Student: The target is an ECF subfamily RNA polymerase sigma-70 factor from Eubacteriales.

Target sequence: MDDKALLARIGQNDVRSFGKLIDRYSRYVTAIICRVAGNALSHEDIEEVASDVFIKIWQNRGSIVLESDSLRPYLARTAKNMALNKLRDTRYHNGLPLDLEIIPEGGSSELEQFETREAIHAAISTLGEPDRELFIRRYILSEQVKSLAERFRLNRNTVATRLARARKRLANILKEGEAGNG

Starting minibinder: MGLSEDDKKVLEDFLKELLEELAKQPPGSPEAKFTQRMISRLIRAYINGNAEEILRVIVKSRRNR

Modelled complex:
């Protein structure tokens, strides 16, 4: 289904088609945000900006005009603008002068972020190989499943199955740590 | 290739619910900001294939309605 048809269905409030748009363009949008942000945004901030790009598309779905029958130009402009806005807000939120290049990791609590990052690293360390490397490359380095399959000489279904098990294990470990505070 | 088809269905059904709620809420209201934050978490879960986050968002959203 081309972008014109996809946008038309999204304009009819078809959330399944919105999910297909996210699947098609999440890596493209993330790559643009990363290029704009460099090292300025945490991984969590990059993911937040990416999700906000898709929310913006949903909200504007009735007014988007395709260039060359493609959503790519609209997505690129939207992603760049929102990444720049996030960079500005992050600097103001942290109370630093606008001309500083100091980039804190994420939100307003460095201690909470440090503990969360350490918890994630500890959880990742519980994975055996190749699952640890698969997870790191997929979710931290944003490598695509097709590339992972080629790199590890596995079929794509095997990579997907291993990643699903790794996700479930890590989510449970992190949920247990967080649920204890609940 | 992240989420199972069952997890995608759960996510998509709940995402639809939240998008409909956002459309009814005054722009910039505390309710709209909360709903948008929950939508953002669902989209991040979709992108990252984080099936457990779907449940966490559903629980948090229904508590705070």
């Amino acid at each position: 289904m081309d972008d014109k048809a996809l946008l038309a269905r999204i304009g009819q409030n078809d959330v399944r088609s919105f999910g297909k748009l996210i699947d098609r363009y999440s890596r493209y949008v993330t790559a643009i945000i990363c290029r704009v942000a460099g090292n300025a945004l945490s991984h969590e901030d990059i993911e937040e900006v990416a999700s906000d790009v898709f929310i913006k598309i949903w909200q504007n779905r009735g007014s988007i005009v395709l260039e060359s029958d493609s959503l790519r130009p609209y997505l690129a402009r939207t992603a760049k603008n929102m990444a720049l806005n996030k960079l500005r807000d992050t600097r103001y939120h942290n109370g630093l002068p606008l001309d500083l290049e100091i980039i804190p990791e994420g939100g307003s609590s460095e201690l909470e972020q440090f503990e969360t990052r350490e918890a994630i690293h500890a959880a990742i360390s519980t994975l055996g190989e190749p699952d640890r490397e698969l997870f790191i490359r997929r979710y931290i380095l944003s490598e695509q499943v097709k590339s992972l399959a080629e790199r590890f000489r596995l079929n794509r279904n095997t990579v997907a199955t291993r990643l699903a098990r790794a996700r479930k294990r890590l989510a449970n470990i992190l949920k247990e740590g967080e649920a204890g505070n609940g | 290739m992240g989420l199972s088809e069952d997890d995608k269905k759960v996510l998509e059904d709940f995402l639809k619910e939240l998008l409909e709620e956002l459309a009814k809420q005054p722009p910039g209201s505390p309710e709209a900001k909360f709903t948008q934050r929950m939508i953002s978490r669902l989209i991040r879960a979709y992108i990252n294939g984080n099936a457990e986050e779907i449940l966490r968002v559903i629980v948090k959203s229904r508590r705070n309605r």

All structures here, and every gain, loss or lack of change, are computed rather than measured.

What does the swap L3I do to the binder?

Tutor: It gives a poorer predicted binder. Neither leucine nor isoleucine at this loop position keeps in touch with the target. The binder shifts, but the contacts don't explain the loss. The starting design remains the parent sequence.

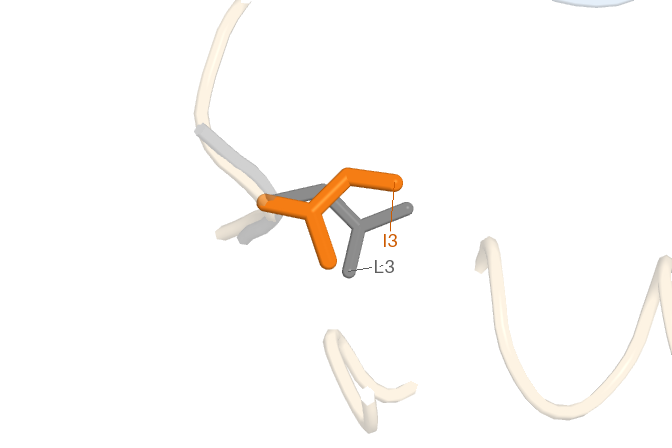
Binder swap L3I, with the old binder overlaid on the new pose, the old side chain gray and the new one orange; target residues, blue in close-ups, are too distant to appear here. Each close-up shows one of several predicted models, with close polar atoms joined by dashes; the text goes by what most predictions agree on, which may be fewer bonds.

Student: What about M1S?

Tutor: The modelled interaction gets stronger, and this becomes the parent sequence. The binder's Met1 has no lasting partner, whereas Ser1 hydrogen-bonds through its backbone to target Asp23. The binder also repositions, and its Arg63 gains a salt bridge with target Glu115. Since the new hydrogen bond uses the backbone, serine may help indirectly, by letting the loop settle closer.

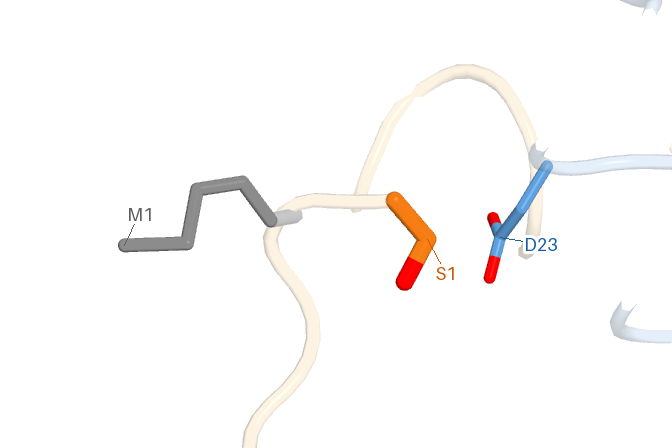
Binder swap M1S beside target Asp23, with the old binder overlaid on the new pose.

Student: How does Y46M in helix 2 fare?

Tutor: It is predicted to be very damaging. The binder's Tyr46 lies against target Gly19, Ile22 and Asp23 and hydrogen-bonds to that aspartate. Methionine only grazes Gly19, the binder moves, and the bonds gained in the previous step disappear. A broad ring probably covers the surface over glycine better than a narrow, flexible chain.

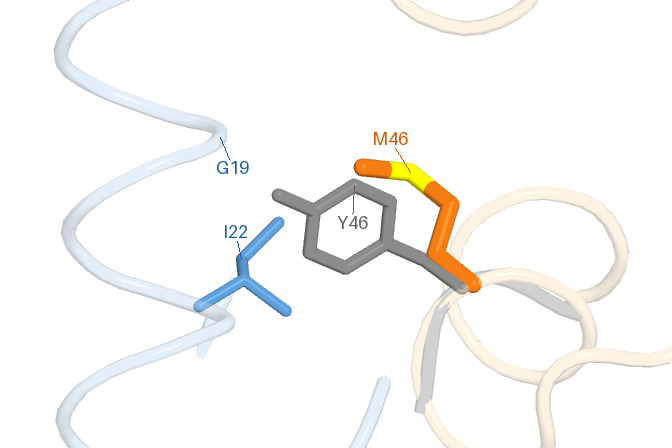
Binder swap Y46M near target Gly19 and Ile22, with the old binder overlaid on the new pose.

Student: And R44N/L55E together?

Tutor: The pair is predicted to stabilize the complex, and both swaps join the parent sequence. In helix 2, binder Arg44 touches target Ser51 and forms a salt bridge with Glu47; Asn44 instead rests against Glu47 and hydrogen-bonds to its backbone. In helix 3, binder Leu55 contacts target Phe135, Leu170 and Ala171, while Glu55 has no regular partner.

The binder shifts and loses other contacts too, including its Lys8 salt bridge to target Asp23. The contacts don't readily explain the gain, and this step cannot credit either swap alone.

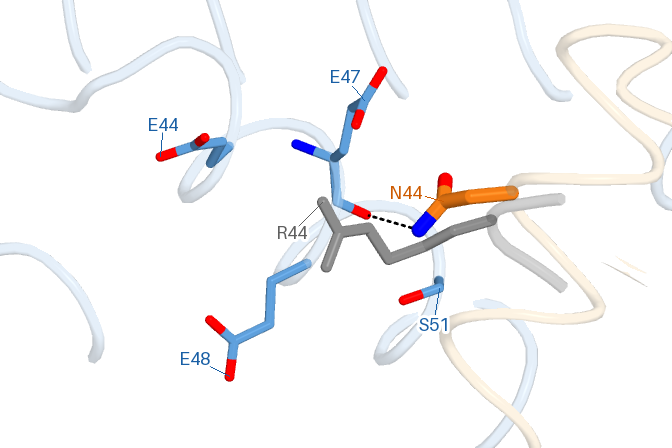
Binder swap R44N among target Glu44, Glu47, Glu48 and Ser51.

Student: What happens with Q36A/N44R?

Tutor: That design is predicted to bind more weakly. Binder Arg44 recovers its salt bridge with target Glu47 in place of the backbone hydrogen bond, and binder Lys8 pairs with target Asp23 again. But in helix 2, Ala36 hardly reaches target Ile55, which Gln36 leans on. Either swap could be responsible, and the added salt bridges evidently don't compensate.

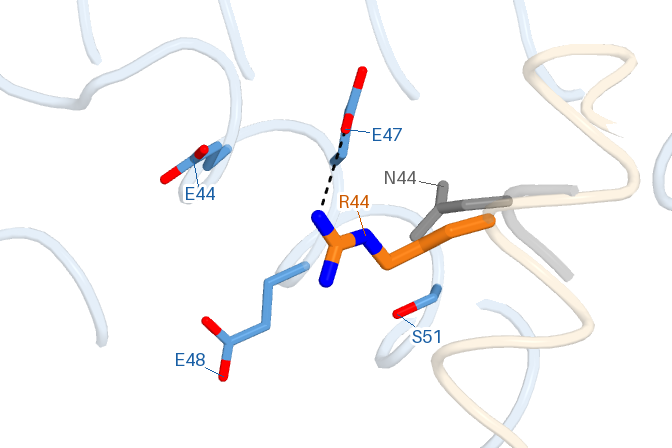
Binder swap N44R among target Glu44, Glu47, Glu48 and Ser51.

Student: What comes of L19F/Y46F?

Tutor: Predicted binding is about the same, so the parent sequence stays. In helix 1, binder Phe19 meets target Phe18 and Trp58, as leucine does. Binder Phe46 still covers target Gly19, Ile22 and Asp23, though without the hydrogen bond. Set beside the methionine result, this suggests that the ring matters more than its hydroxyl.

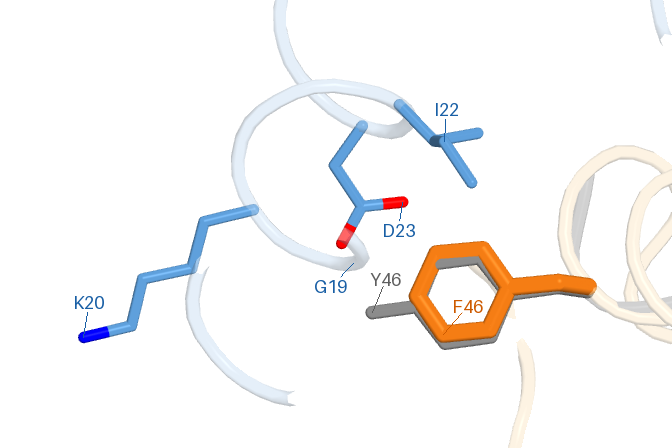
Binder swap Y46F with target Gly19, Lys20, Ile22 and Asp23.

Student: What is the effect of I47Y?

Tutor: The modelled interaction gets weaker. At this helix 2 position, tyrosine keeps isoleucine's contacts with target Ile22 and Ser26 and adds a hydrogen bond to the backbone of target Glu47. Meanwhile, binder Asn44 loses its own bond to that backbone. The larger residue may be competing with its neighbour.

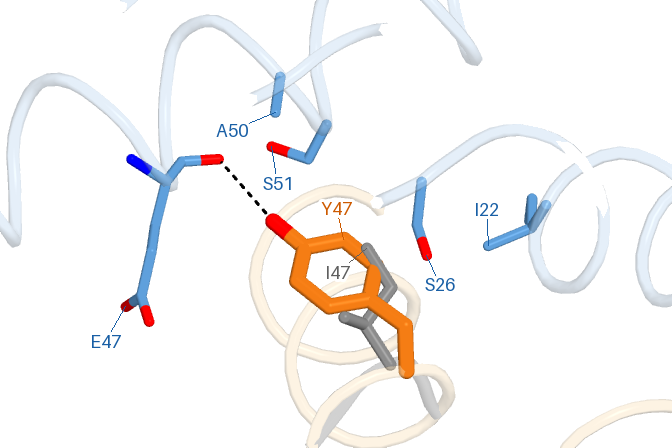
Binder swap I47Y with target Ile22, Ser26, Glu47, Ala50 and Ser51.

Student: How about N44M?

Tutor: It is predicted to be tolerated, with no gain to carry forward. Binder Met44 stays against target Glu47 but lacks asparagine's hydrogen bond to the backbone. That bond seems dispensable, or methionine's packing makes up for it, so its loss alone may not explain I47Y.

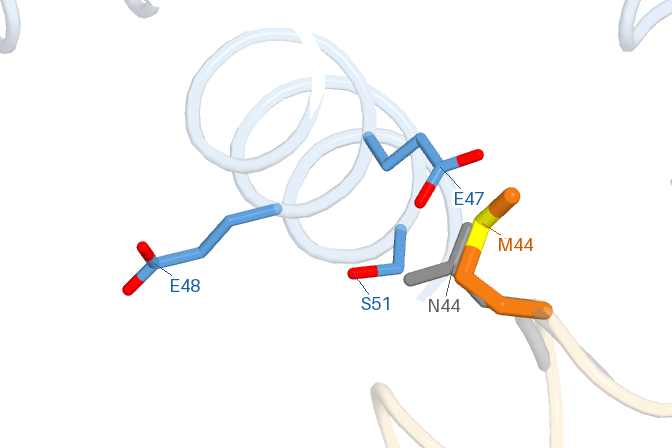
Binder swap N44M beside target Glu47, Glu48 and Ser51.

Student: What does L15I do in helix 1?

Tutor: It makes a much poorer predicted binder. Binder Leu15 nestles against target Val15 and Phe18, while isoleucine keeps only Phe18. Binder Asn44 also loses its hydrogen bond. New polar links, from binder Glu12 to target Arg16 and from binder Lys16 to the backbone of target Asn13, don't rescue it. Isoleucine branches closer to the backbone than leucine, and that shape probably fits this patch badly.

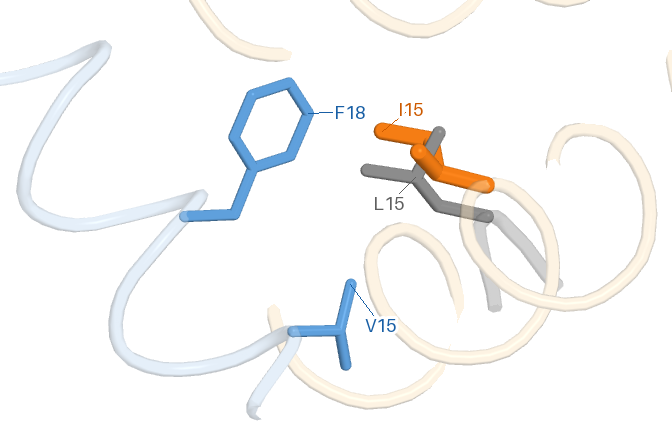
Binder swap L15I against target Val15 and Phe18.

Student: And L19F by itself?

Tutor: The modelled interaction is essentially unchanged, and the parent sequence keeps Leu19. Both side chains sit against target Phe18 and Trp58, so this aromatic patch appears to accept either an aliphatic or an aromatic hydrophobic partner.

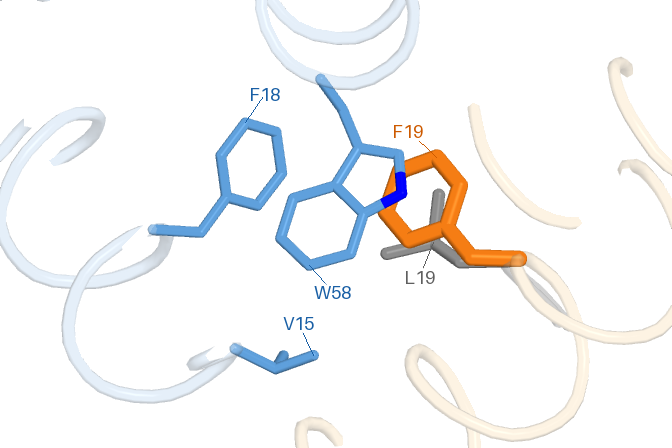
Binder swap L19F with target Val15, Phe18 and Trp58.

Student: Where does E12D lead?

Tutor: It is predicted to destabilize the complex. In helix 1, binder Glu12 lies along target Arg16, whereas aspartate only brushes Val15 and Arg16. Binder Lys8 regains its salt bridge, but binder Tyr46 loses its hydrogen bond to target Asp23, and binder Ile47 leaves target Ile22. The charge is the same, so the shorter reach is a likely cause.

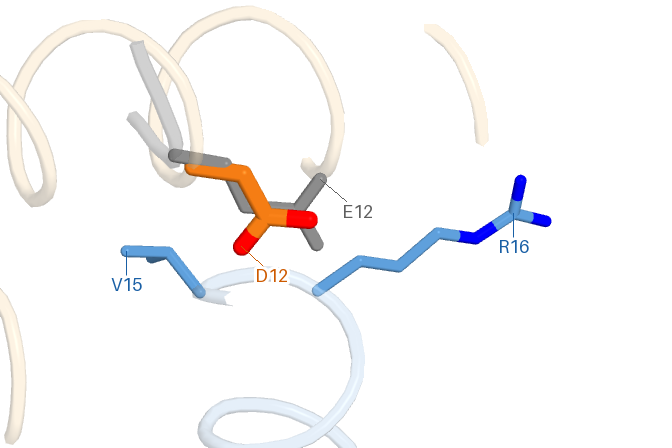
Binder swap E12D near target Val15 and Arg16.

Student: What about L19Q?

Tutor: This design is predicted to bind far more weakly. Binder Gln19 touches target Trp58 and hydrogen-bonds to it, but gives up leucine's contact with Phe18. The binder's Leu15, Lys16 and Gln36 also come away from target Phe18, Val15 and Ile55, respectively, despite some new packing elsewhere in helix 2. Since leucine and phenylalanine both serve here, a polar amide probably suits this hydrophobic patch poorly.

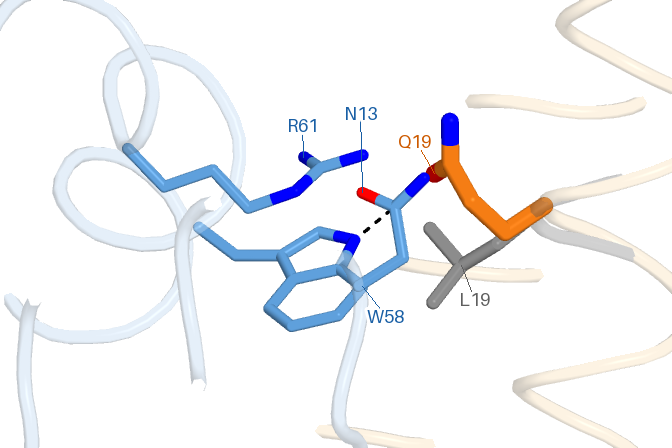
Binder swap L19Q with target Asn13, Trp58 and Arg61, the old binder overlaid on the new pose.

Student: How does L15M/K16R compare with the parent sequence?

Tutor: The pair is predicted to be neutral and isn't kept. Binder Met15 holds on to target Val15 but not Phe18, and binder Arg16 touches Val15 just as lysine does. Position 15 can thus lose a contact without a clear cost, at least in this combination. Perhaps unbranched methionine adapts where isoleucine cannot.

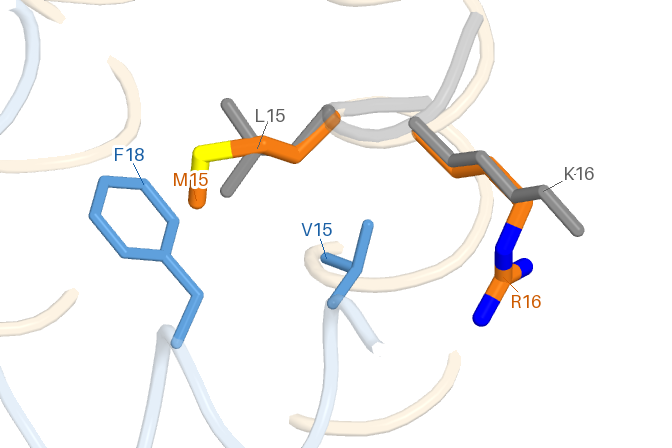
Binder swaps L15M/K16R beside target Val15 and Phe18.

Student: What does L22Y change?

Tutor: Predicted binding hardly moves, so Leu22 stays. Either residue at this helix 1 position only skims target Ile55 and Gln59. Binder Gln36 loses its contact with Ile55, with no evident penalty. Position 22 seems peripheral, and the added ring finds little to engage.

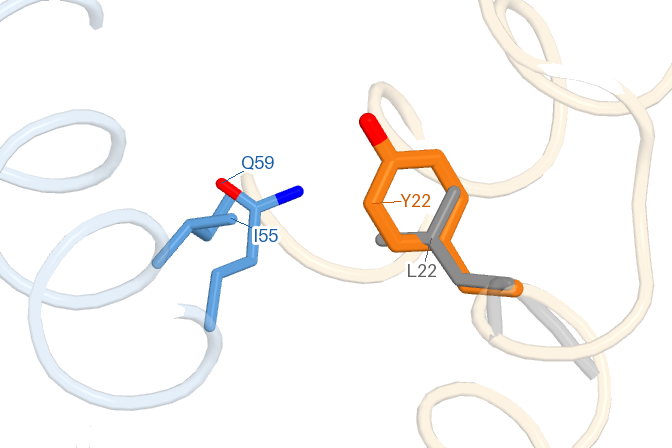
Binder swap L22Y near target Ile55 and Gln59.

Student: And Q36Y?

Tutor: It yields a better predicted binder, which becomes the parent sequence. Binder Tyr36 keeps glutamine's contact with target Ile55 and adds a hydrogen bond to target Asp52. Tyrosine plausibly suits both, offering a ring to the hydrophobic side chain and a hydroxyl to the acid. Elsewhere, binder Lys8 regains its salt bridge with target Asp23, and binder Ile47 reaches target Phe54.

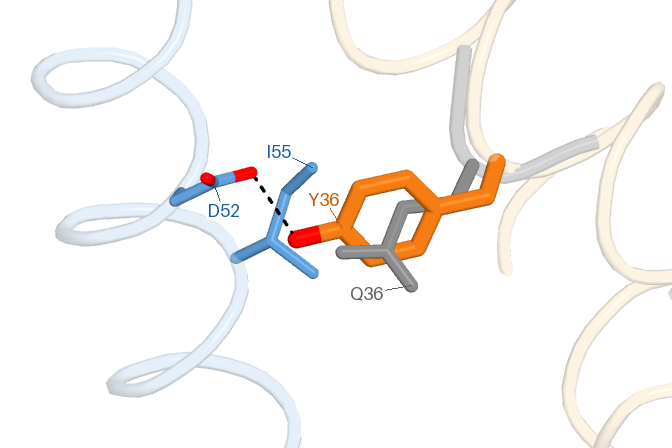
Binder swap Q36Y with target Asp52 and Ile55.

Student: What happens with I43N/Y46H in helix 2?

Tutor: The modelled interaction gets much weaker. Binder Ile43 normally sits among target Phe18, Ile22, Ser51, Phe54 and Ile55; Asn43 instead touches Gly19 and hydrogen-bonds to its backbone. Binder His46 abandons tyrosine's site over target Gly19, Ile22 and Asp23 for a hydrogen bond with target Arg16. The binder docks differently altogether. Making its hydrophobic centre polar is a likely cause, though the two swaps can't be separated.

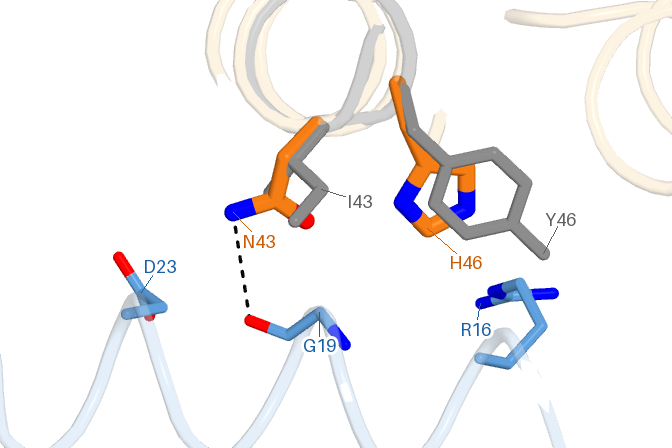
Binder swaps I43N/Y46H with target Arg16, Gly19 and Asp23, the old binder overlaid on the new pose.

Student: How does I43V fare?

Tutor: It is predicted to be tolerated, leaving the parent sequence as it is. Binder Val43 retains target Ile22, Ser51 and Phe54 but no longer reaches Phe18 or Ile55, and binder Leu19 also loses Phe18. A slightly smaller side chain apparently suffices when it remains hydrophobic.

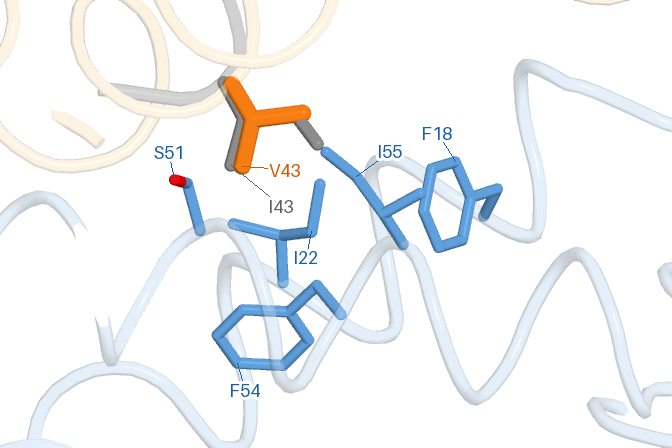
Binder swap I43V among target Phe18, Ile22, Ser51, Phe54 and Ile55.

Student: What does N44M do now that the binder has Tyr36?

Tutor: Again, predicted binding stays level, and Asn44 is retained. Methionine keeps the contact with target Glu47 and drops the backbone hydrogen bond. The same result in both backgrounds supports the idea that this bond is optional.

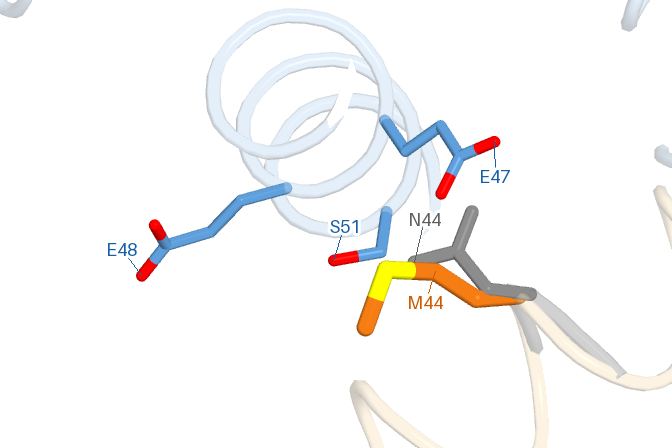
Binder swap N44M with target Glu47, Glu48 and Ser51.

Student: Which design is best overall?

Tutor: The one carrying M1S/Q36Y/R44N/L55E. It is a far better predicted binder than the starting design, and its interface is modelled with confidence.

Its sequence is: SGLSEDDKKVLEDFLKELLEELAKQPPGSPEAKFTYRMISRLINAYINGNAEEIERVIVKSRRNR

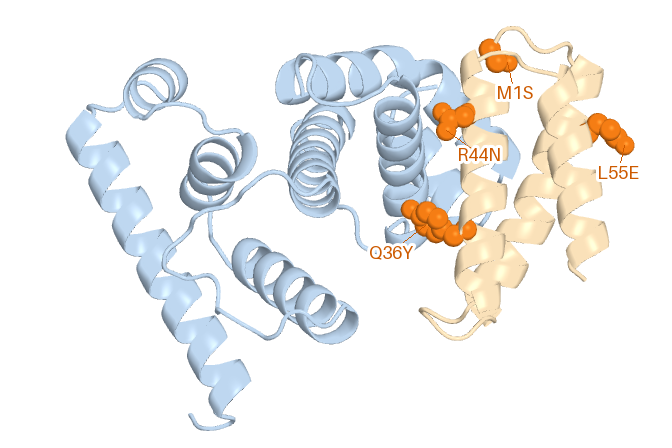
The whole final complex, with the target pale blue, the binder pale orange and the side chains changed by M1S/Q36Y/R44N/L55E as orange spheres.

Student: So what does this target want from a binder?

Tutor: The predictions favor a hydrophobic face on binder helices 1 and 2, covering target Val15, Phe18, Ile22, Phe54, Ile55 and Trp58. On the binder, that means leucine at 15, or methionine as tried alongside K16R; leucine or phenylalanine at 19; isoleucine or valine at 43; and isoleucine at 47. Position 46 does best with a tyrosine or phenylalanine ring over target Gly19.

Around that core, they favor binder Tyr36 reaching target Asp52, Glu12 reaching target Arg16, and Ser1 near target Asp23. Asparagine or methionine serves at binder position 44, with Glu55 present but never assessed alone. Binder Ser40 and Asn48 hydrogen-bond to target Ser51 and Glu47, though no step tests them.

The predictions argue against isoleucine at binder position 3 or 15, glutamine at 19, methionine at 46, tyrosine at 47, a shorter acid at 12, and the pairs Q36A/N44R and I43N/Y46H. Above all, they discourage giving up well-fitted hydrophobic packing for a new hydrogen bond or salt bridge.